Nanobody designs against a clostridial HPr domain

The target was a protein from Clostridia annotated as a PTS HPr component phosphorylation site, and its sequence may represent a single domain.

Target sequence: MYCTDIFLPNLEDVKNFVDMTSKYKSLPINLVSDKYVIDAHSIIGIISLDITKPIALKIDSEDVPQSFLVDIEPYIYKNA

Starting nanobody: QVQLVESGGGLVQAGGSLRLSCAASGSSSIPNAFGWYRQAPGKQRDFLAVITIEGEAVYADSVKGRFTISRDNAKNTAYLQMNSLKVEDTAVYYCAAGRLAYPPQYYWGQGTQVTVSS

This is the structural model for those sequences.
Amino acid sequence: MYCTDIFLPNLEDVKNFVDMTSKYKSLPINLVSDKYVIDAHSIIGIISLDITKPIALKIDSEDVPQSFLVDIEPYIYKNA
Amino acid sequence: QVQLVESGGGLVQAGGSLRLSCAASGSSSIPNAFGWYRQAPGKQRDFLAVITIEGEAVYADSVKGRFTISRDNAKNTAYLQMNSLKVEDTAVYYCAAGRLAYPPQYYWGQGTQVTVSS
């Protein structure tokens, strides 16, 4: 399982993030906020979350591509 | 629960315009977001546009500059203004809404057909 925190502080970042995840349609990418679990491929689901705070990203797969790990880097929350 | 009803679809010539409406009912709270999607026969449902409760919008690249999403929070209604329509815009158009709740709630309309003739 791959886990990280992401930060999508504006709507354009959300769109760019979903454009990126659309390259990985078969990857089971989930966003977790409080008790909600949202498909990271669904822009309407993501913008319904509180995007003013970091969101947990989880992938329940052993086959996470290295290209995804590169593509996700701009969105990783770097600070506490 | 929230019900979404699309209207405004129909037959239009290429280069023409249509305005779709999506009325939300069944809740006292307005949706956090409205979105528009479309699905052509034999294809997957494509994202077109989404608008926040504050009126901020983002568009799929394929429709940017031709389509405009808007919302009227007093009427619980979203709109999609479609200009410079092309034959490839022919599809069933779906309204979607997200409401921040525990758990989050997502709603889909039944769709409205848009047909663009050459």

The site combined helical target residues, including Leu11, Lys15 and the greasy stretch from Ile43 to Ser48, with a strand running from Tyr36 to Asp39 and adjoining loops. Numbering is sequential along each chain and follows no antibody scheme. All structures and outcomes here were model predictions, untested by experiment. Swaps always refer to the binder, and each design was compared with the best so far, the working design.

Tried Ala101Thr/Tyr106Asp in CDR3; binding held about steady, per model. Position 101 only grazed target Tyr36 with either side chain. Tyr106 had lain against target Ile38 and Gly45, whereas Asp106 hydrogen-bonded to target Ser42, perhaps an even trade. The starting sequence remained the working design.

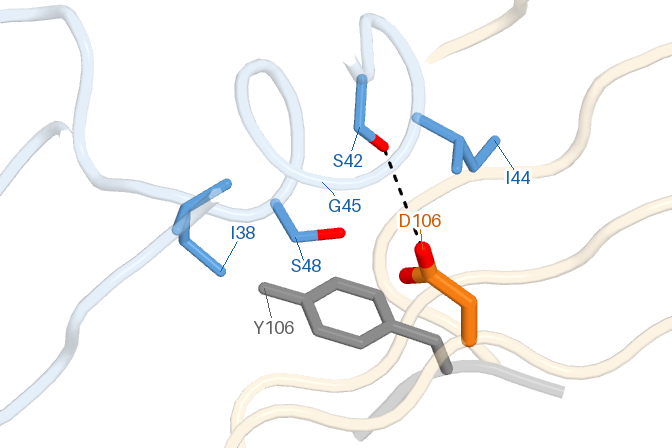
Tyr106Asp near target Ile38, Ser42 and Gly45, with the old side chain gray, the new one orange and target residues blue. In every panel, a dashed line is a polar contact in that particular model; the text goes by what most predictions agree on, which may be fewer bonds.

Entry for Tyr106His; predicted binding was essentially unchanged. The smaller ring kept target Gly45 but no longer reached Ile38, suggesting that this particular contact contributed little. The swap was not kept.

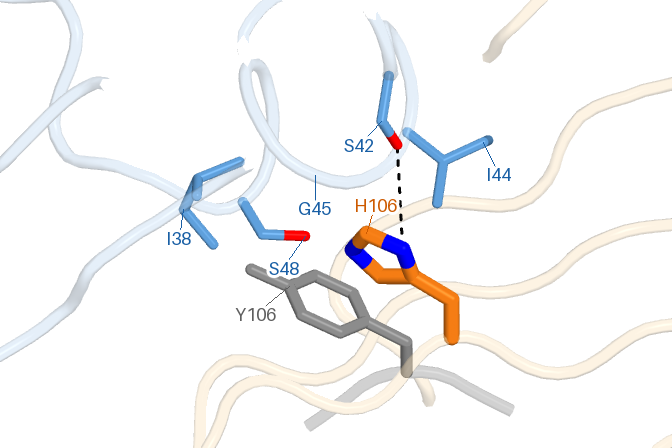
Tyr106His with target Ile38, Ser42 and Gly45.

The binder bearing Tyr102Leu was predicted to stick better than the working design. At this CDR3 position, tyrosine had rested on target Lys35, while leucine met both Lys35 and Tyr36. A branched aliphatic group may fit better between the lysine's carbon chain and the ring. Binder Val50 also gained target Ile44, and Tyr106 lost Ile38. This became the working design.

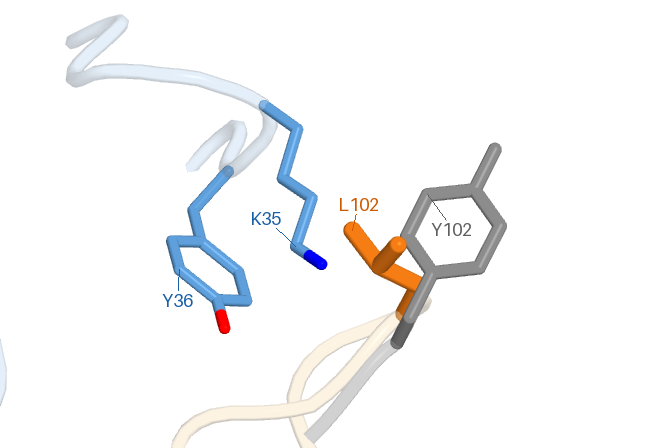
Tyr102Leu with target Lys35 and Tyr36, the old binder laid onto the new pose.

Here Gly98Trp in CDR3 was examined. Computed binding was diminished. Glycine had only skimmed target Ile44 and Ser48; tryptophan covered Ile38, Ile44, Gly45 and Ser48 and hydrogen-bonded to the serine. However, binder Thr52 lost target Leu11, Tyr106 lost Gly45, and binder Asp61 approached the like-charged target Asp19. The large indole may have pushed the rest of the binder out of place. It was dropped.

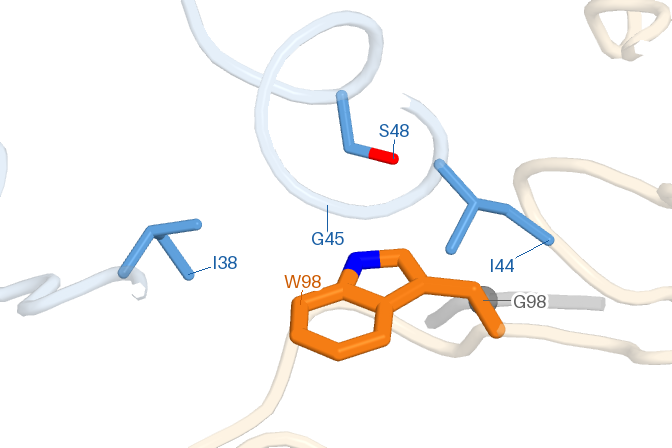
Gly98Trp among target Ile38, Ile44, Gly45 and Ser48.

For the Leu100Thr/Ala101Ile variant, predicted binding deteriorated sharply. In CDR3, Leu100 had spanned target Tyr36 and Ser48, but the shorter threonine reached only the serine, and Ile101 found no lasting partner. Binder Pro104 picked up Tyr36, while Ala33 and Val50 lost target Ile44 and Asn32 lost Ser48. Reduced hydrophobic cover was a plausible cause, though the swaps could not be separated. Neither was kept.

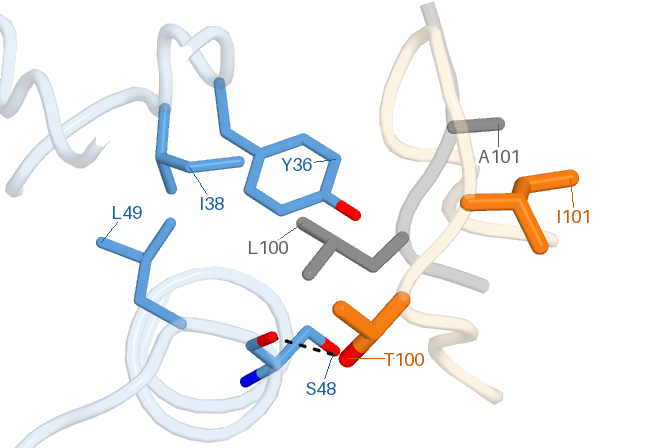
Leu100Thr/Ala101Ile near target Tyr36, Ile38, Ser48 and Leu49.

Once Gly98Asn was made, the modelled interaction was undermined. Asparagine pressed on target Ile44, which glycine had only brushed, but formed no hydrogen bond to the target. Burying an unpaired amide against a hydrocarbon surface may have cost more than the contact returned. Gly98 stayed.

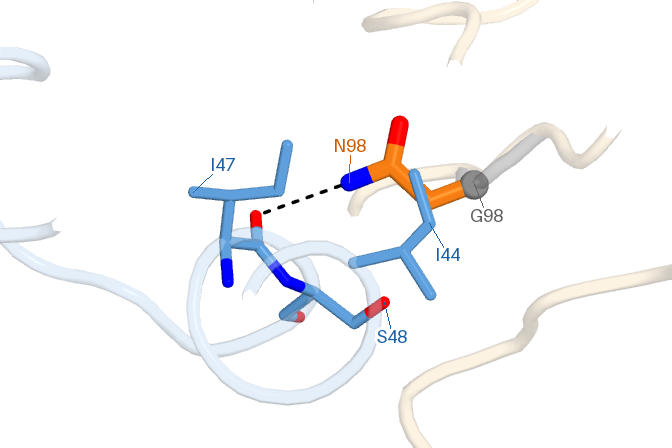
Gly98Asn with target Ile44, Ile47 and Ser48, the old binder laid onto the new pose.

Tried Thr52Arg in CDR2; binding rose, per model. Arginine preserved threonine's packing on target Leu11 and Ile47 and added a hydrogen bond to the Ile47 backbone. Its long carbon chain and polar tip seemed suited to a greasy patch with an accessible main chain. Although binder Ala33 lost target Ile44 and Asp61 neared the acidic target Glu12, Arg52 joined Leu102 in the working design.

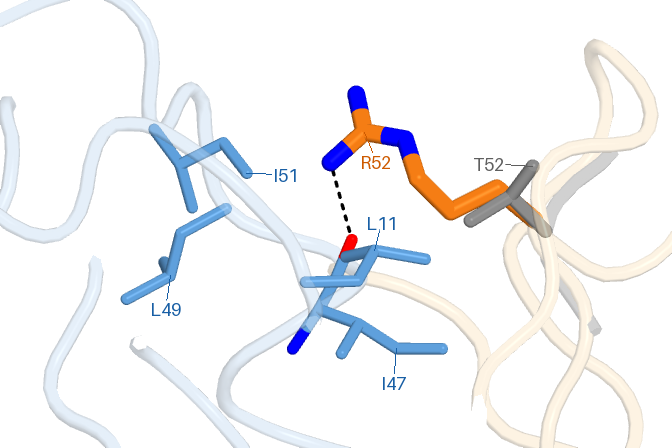
Thr52Arg with target Leu11, Ile47, Leu49 and Ile51.

Entry for Glu56Asn/Ala57Ser/Tyr106Leu; predicted binding fell steeply. In CDR2, Asn56 sat closer against target Leu11 than glutamate had, and position 57 remained marginal. Leu106 retained tyrosine's contacts with target Ile44 and Gly45. Binder Arg52 gained a hydrogen bond to the target Leu49 backbone, while Leu100 lost Ser48. These modest shifts did not explain so large a fall. The set was discarded.

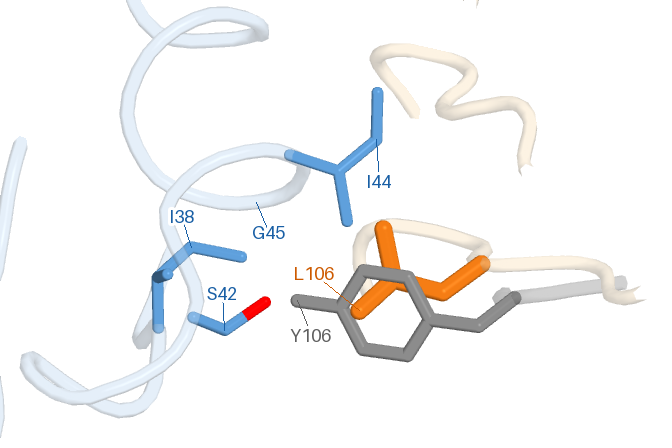
Tyr106Leu with target Ile38, Ser42, Ile44 and Gly45.

The binder bearing Tyr59Asp/Leu100Tyr was expected to stick far worse than the working design. Position 59 in CDR2 stayed at the fringe of target Lys15, so the new acid gained no salt bridge. Tyr100 kept target Tyr36 but exchanged Ser48 for Leu49. Binder Val50 lost target Ile43, and Lys64 lost its salt bridge to target Glu12, although Asp61 also escaped that like charge. Either swap could have been responsible, and both were dropped.

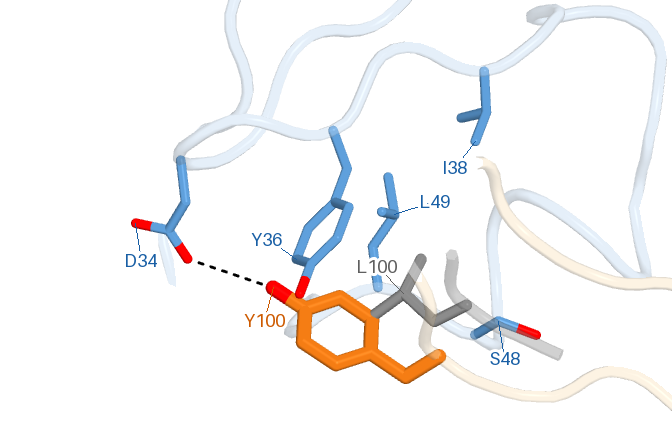
Leu100Tyr near target Tyr36, Ser48 and Leu49.

Here Gly98Trp was examined again, now alongside Arg52. Predicted binding was greatly diminished. Where glycine had made little contact, the indole again lay on target Ile38, Ile44 and Gly45 and hydrogen-bonded to Ser48. Binder Tyr106 again lost Gly45, Val58 lost target Glu12, and Asp61 swapped one acidic target neighbour, Glu12, for another, Asp19. The repetition supported the idea that tryptophan disturbed the wider interface. It was not kept.

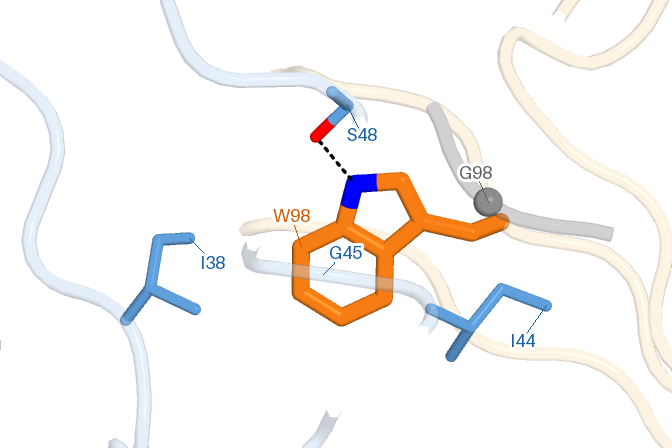
Gly98Trp with target Ile38, Ile44, Gly45 and Ser48.

For the Arg52Phe/Tyr59Ile/Ala101Ile variant, computed binding was far poorer, and no reliable complex emerged. Phenylalanine cannot make arginine's side-chain hydrogen bond to the target Ile47 backbone, which may have mattered. Tyr59 and Ala101 had only skirted the target, but their replacements could not be cleared of blame. The working design stood.

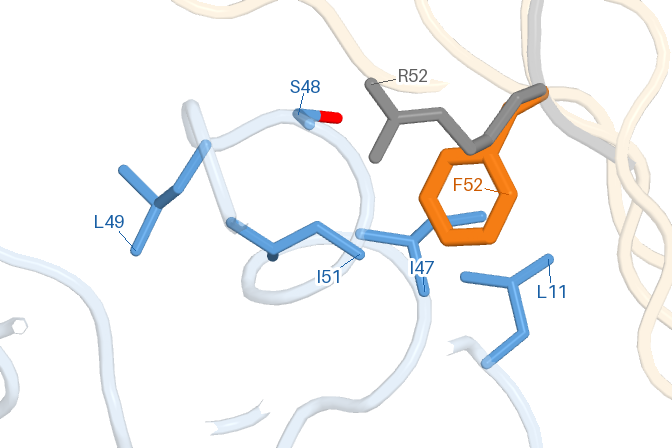
Arg52Phe near target Leu11 and Ile47, the variant laid onto the earlier design's pose.

Once Ala57Val/Tyr59Ile/Pro104Ala was made, the predicted interaction was severely weakened and the binder's placement became uncertain. Of the original residues, only Pro104 in CDR3 had substantial contact, with target Ile38. The two β-branched replacements might instead have altered the shape of CDR2, but the contacts could not settle this. None was carried forward.

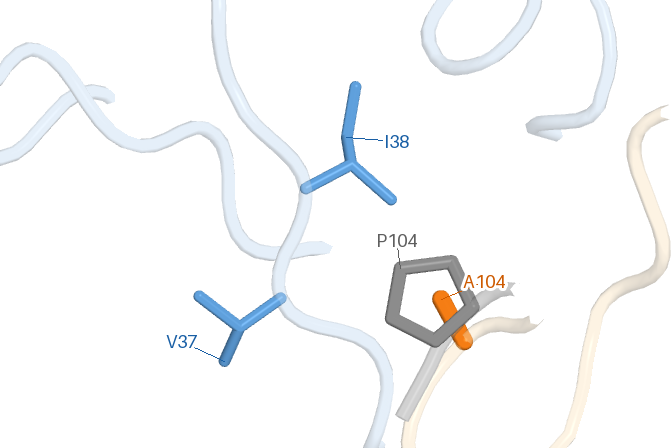
Pro104Ala with target Val37 and Ile38.

Tried Val50Phe/Ile51Met/Tyr59Asp, all in CDR2; binding dropped heavily, per model, with no trustworthy binding arrangement. Val50 had nestled against target Ile43, Ile44 and Ile47, where a phenyl ring may have lacked room. The other two positions had been peripheral, though Tyr59 had also been replaced in other poorly faring designs. The set was dropped.

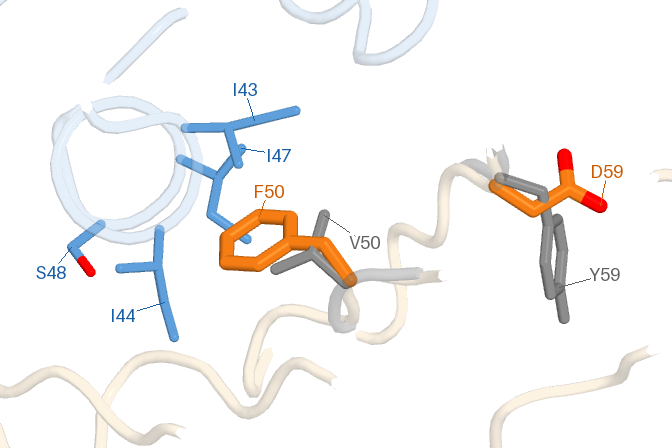
Val50Phe/Tyr59Asp with target Ile43, Ile44 and Ile47, the variant laid onto the earlier design's pose.

Entry for Ile51Met alone; predicted binding deteriorated. Both side chains made only glancing contact with target Ile47, so the interface offered no explanation. The binder's isoleucine may help support CDR2 from within, and it was retained.

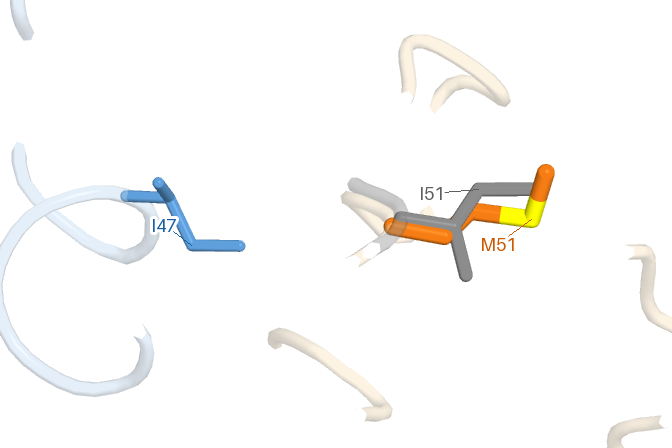
Binder Ile51Met beside target Ile47.

The binder bearing Ile51Tyr/Leu100Trp/Tyr106Ser was predicted to stick far worse, and could not be placed with confidence. Large rings replaced the peripheral Ile51 and the leucine that lay on target Tyr36 and Ser48, while serine removed the ring covering target Ile44 and Gly45. Crowding and lost packing were both possible. The working design was unchanged.

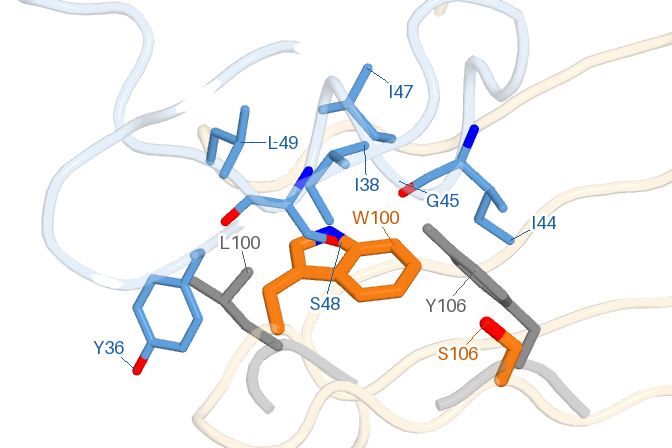
Leu100Trp/Tyr106Ser near target Tyr36, Ile44, Gly45 and Ser48, the variant laid onto the earlier design's pose.

Here Ala33Val in CDR1 was examined. Modelled binding was diminished. Alanine had touched target Ile47, and valine extended this to Ile44 and Ser48. The wider contact did not account for the decline, unless the branched side chain was too large for the space against the helix. Ala33 stayed.

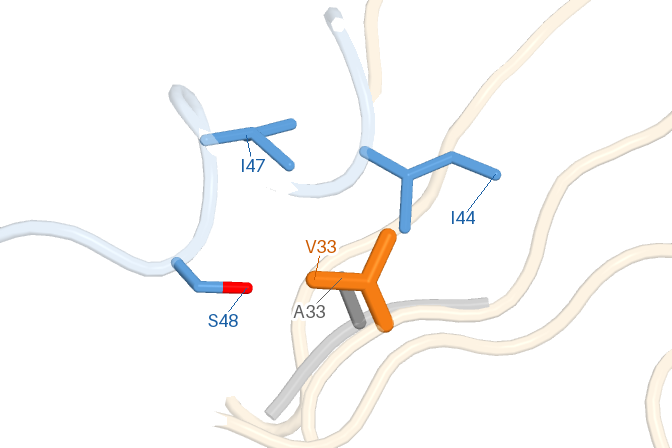
Ala33Val against target Ile44, Ile47 and Ser48.

For the Pro31Met/Ala96Arg variant, predicted binding improved. Position 31 in CDR1 had no persistent target contact before or after. At the base of CDR3, Arg96 lay against target Ile44, which alanine had scarcely reached. Binder Ala33 regained Ile44, Arg52 reached target Ile51, and the Tyr59 backbone hydrogen-bonded to target Lys15. Arginine's reach was the more visible explanation, but an effect of Met31 on loop shape remained possible. Both entered the working design.

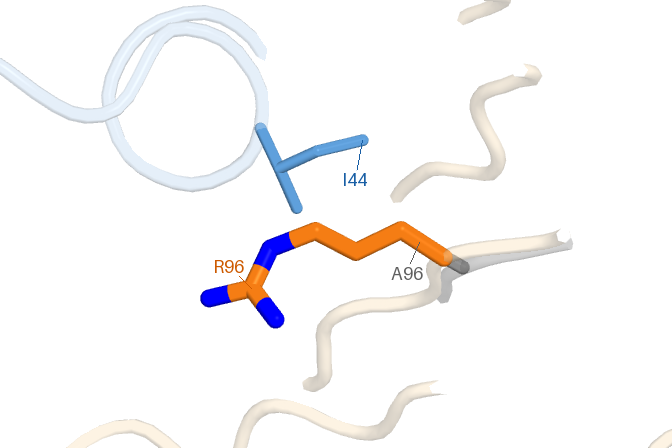
Ala96Arg beside target Ile44.

Once Arg52Trp/Leu102Glu/Tyr106Leu was made, the computed interaction was badly undermined, leaving no dependable pose. The swaps removed the arginine that bonded to the target Ile47 backbone, put a charge where leucine had met target Lys35 and Tyr36, and replaced the ring over Ile44 and Gly45. Any attraction between glutamate and Lys35 was apparently insufficient. All were discarded.

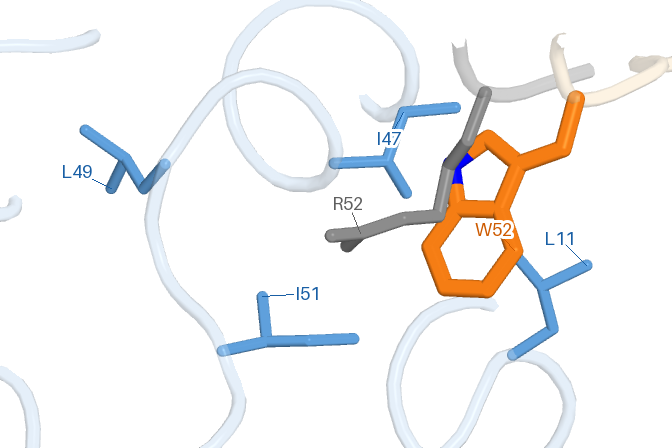
Arg52Trp with target Leu11, Ile47, Leu49 and Ile51.

Tried Gly98Phe/Leu102Ile/Pro104Ala in CDR3; binding rose, per model. Glycine had only brushed target Ile44, whereas Phe98 covered Ile38, Ile44, Gly45 and Ser48. Ile102 kept target Lys35 and Tyr36, and Ala104 eased away from Ile38. Binder Tyr106 gained target Ser42, while Asn32 lost Ser48, Phe47 lost Lys15 and Arg52 lost Leu11. Phenylalanine, smaller than tryptophan and less polar than asparagine, may have suited this hollow, or removing Pro104 may have made room for it. No swap was isolated, and all were kept.

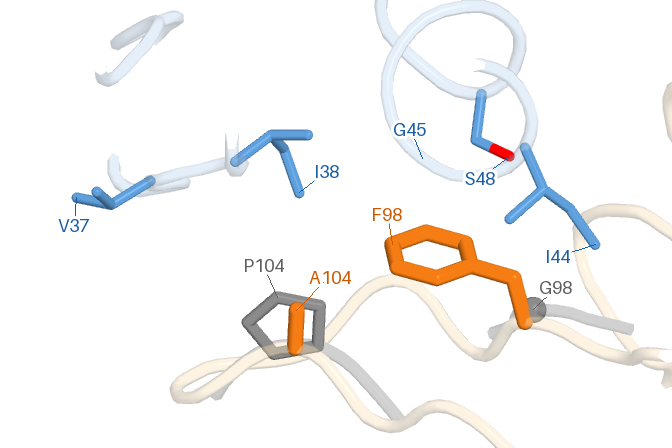
Gly98Phe/Pro104Ala with target Val37, Ile38, Ile44, Gly45 and Ser48.

That design was the best overall, with a confidently modelled interface and far better predicted binding than the start. It carried Pro31Met/Thr52Arg/Ala96Arg/Gly98Phe/Tyr102Ile/Pro104Ala.

Final sequence: QVQLVESGGGLVQAGGSLRLSCAASGSSSIMNAFGWYRQAPGKQRDFLAVIRIEGEAVYADSVKGRFTISRDNAKNTAYLQMNSLKVEDTAVYYCRAFRLAIPAQYYWGQGTQVTVSS

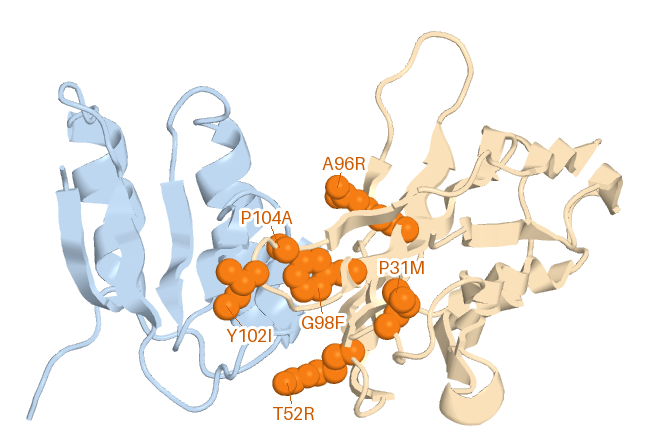
The whole final complex, with the target pale blue, the binder pale orange and side chains differing from the start as orange spheres.

The predictions favored close, mostly nonpolar cover of target Ile43, Ile44 and Ile47, supplied by small binder residues at 33 and 50, Phe47 and the long side chain of Arg96. They favored arginine at 52, bonding to the target Ile47 backbone, and aliphatic residues at 100 and 102 against target Tyr36, with 102 also on Lys35. Phe98 filled the space between the target's strand and helix, though it was tried only with Ile102 and Ala104. Position 106, near target Ser42, tolerated histidine or aspartate early on but ended as tyrosine. At the polar edge, binder Asp61 paired with target Lys15 and Lys64 with Glu12, while Val58 and the Tyr59 backbone also met Lys15.

The predictions argued against tryptophan or asparagine at binder position 98, valine at 33 and methionine at 51. Replacing Val50, Tyr59 or Leu100, or putting an aromatic residue at 52, also fared badly, though only in combinations that left the blame uncertain. Added contact helped only in some designs, and the models appeared to favor side chains that filled the available space while leaving the rest of the binder well seated.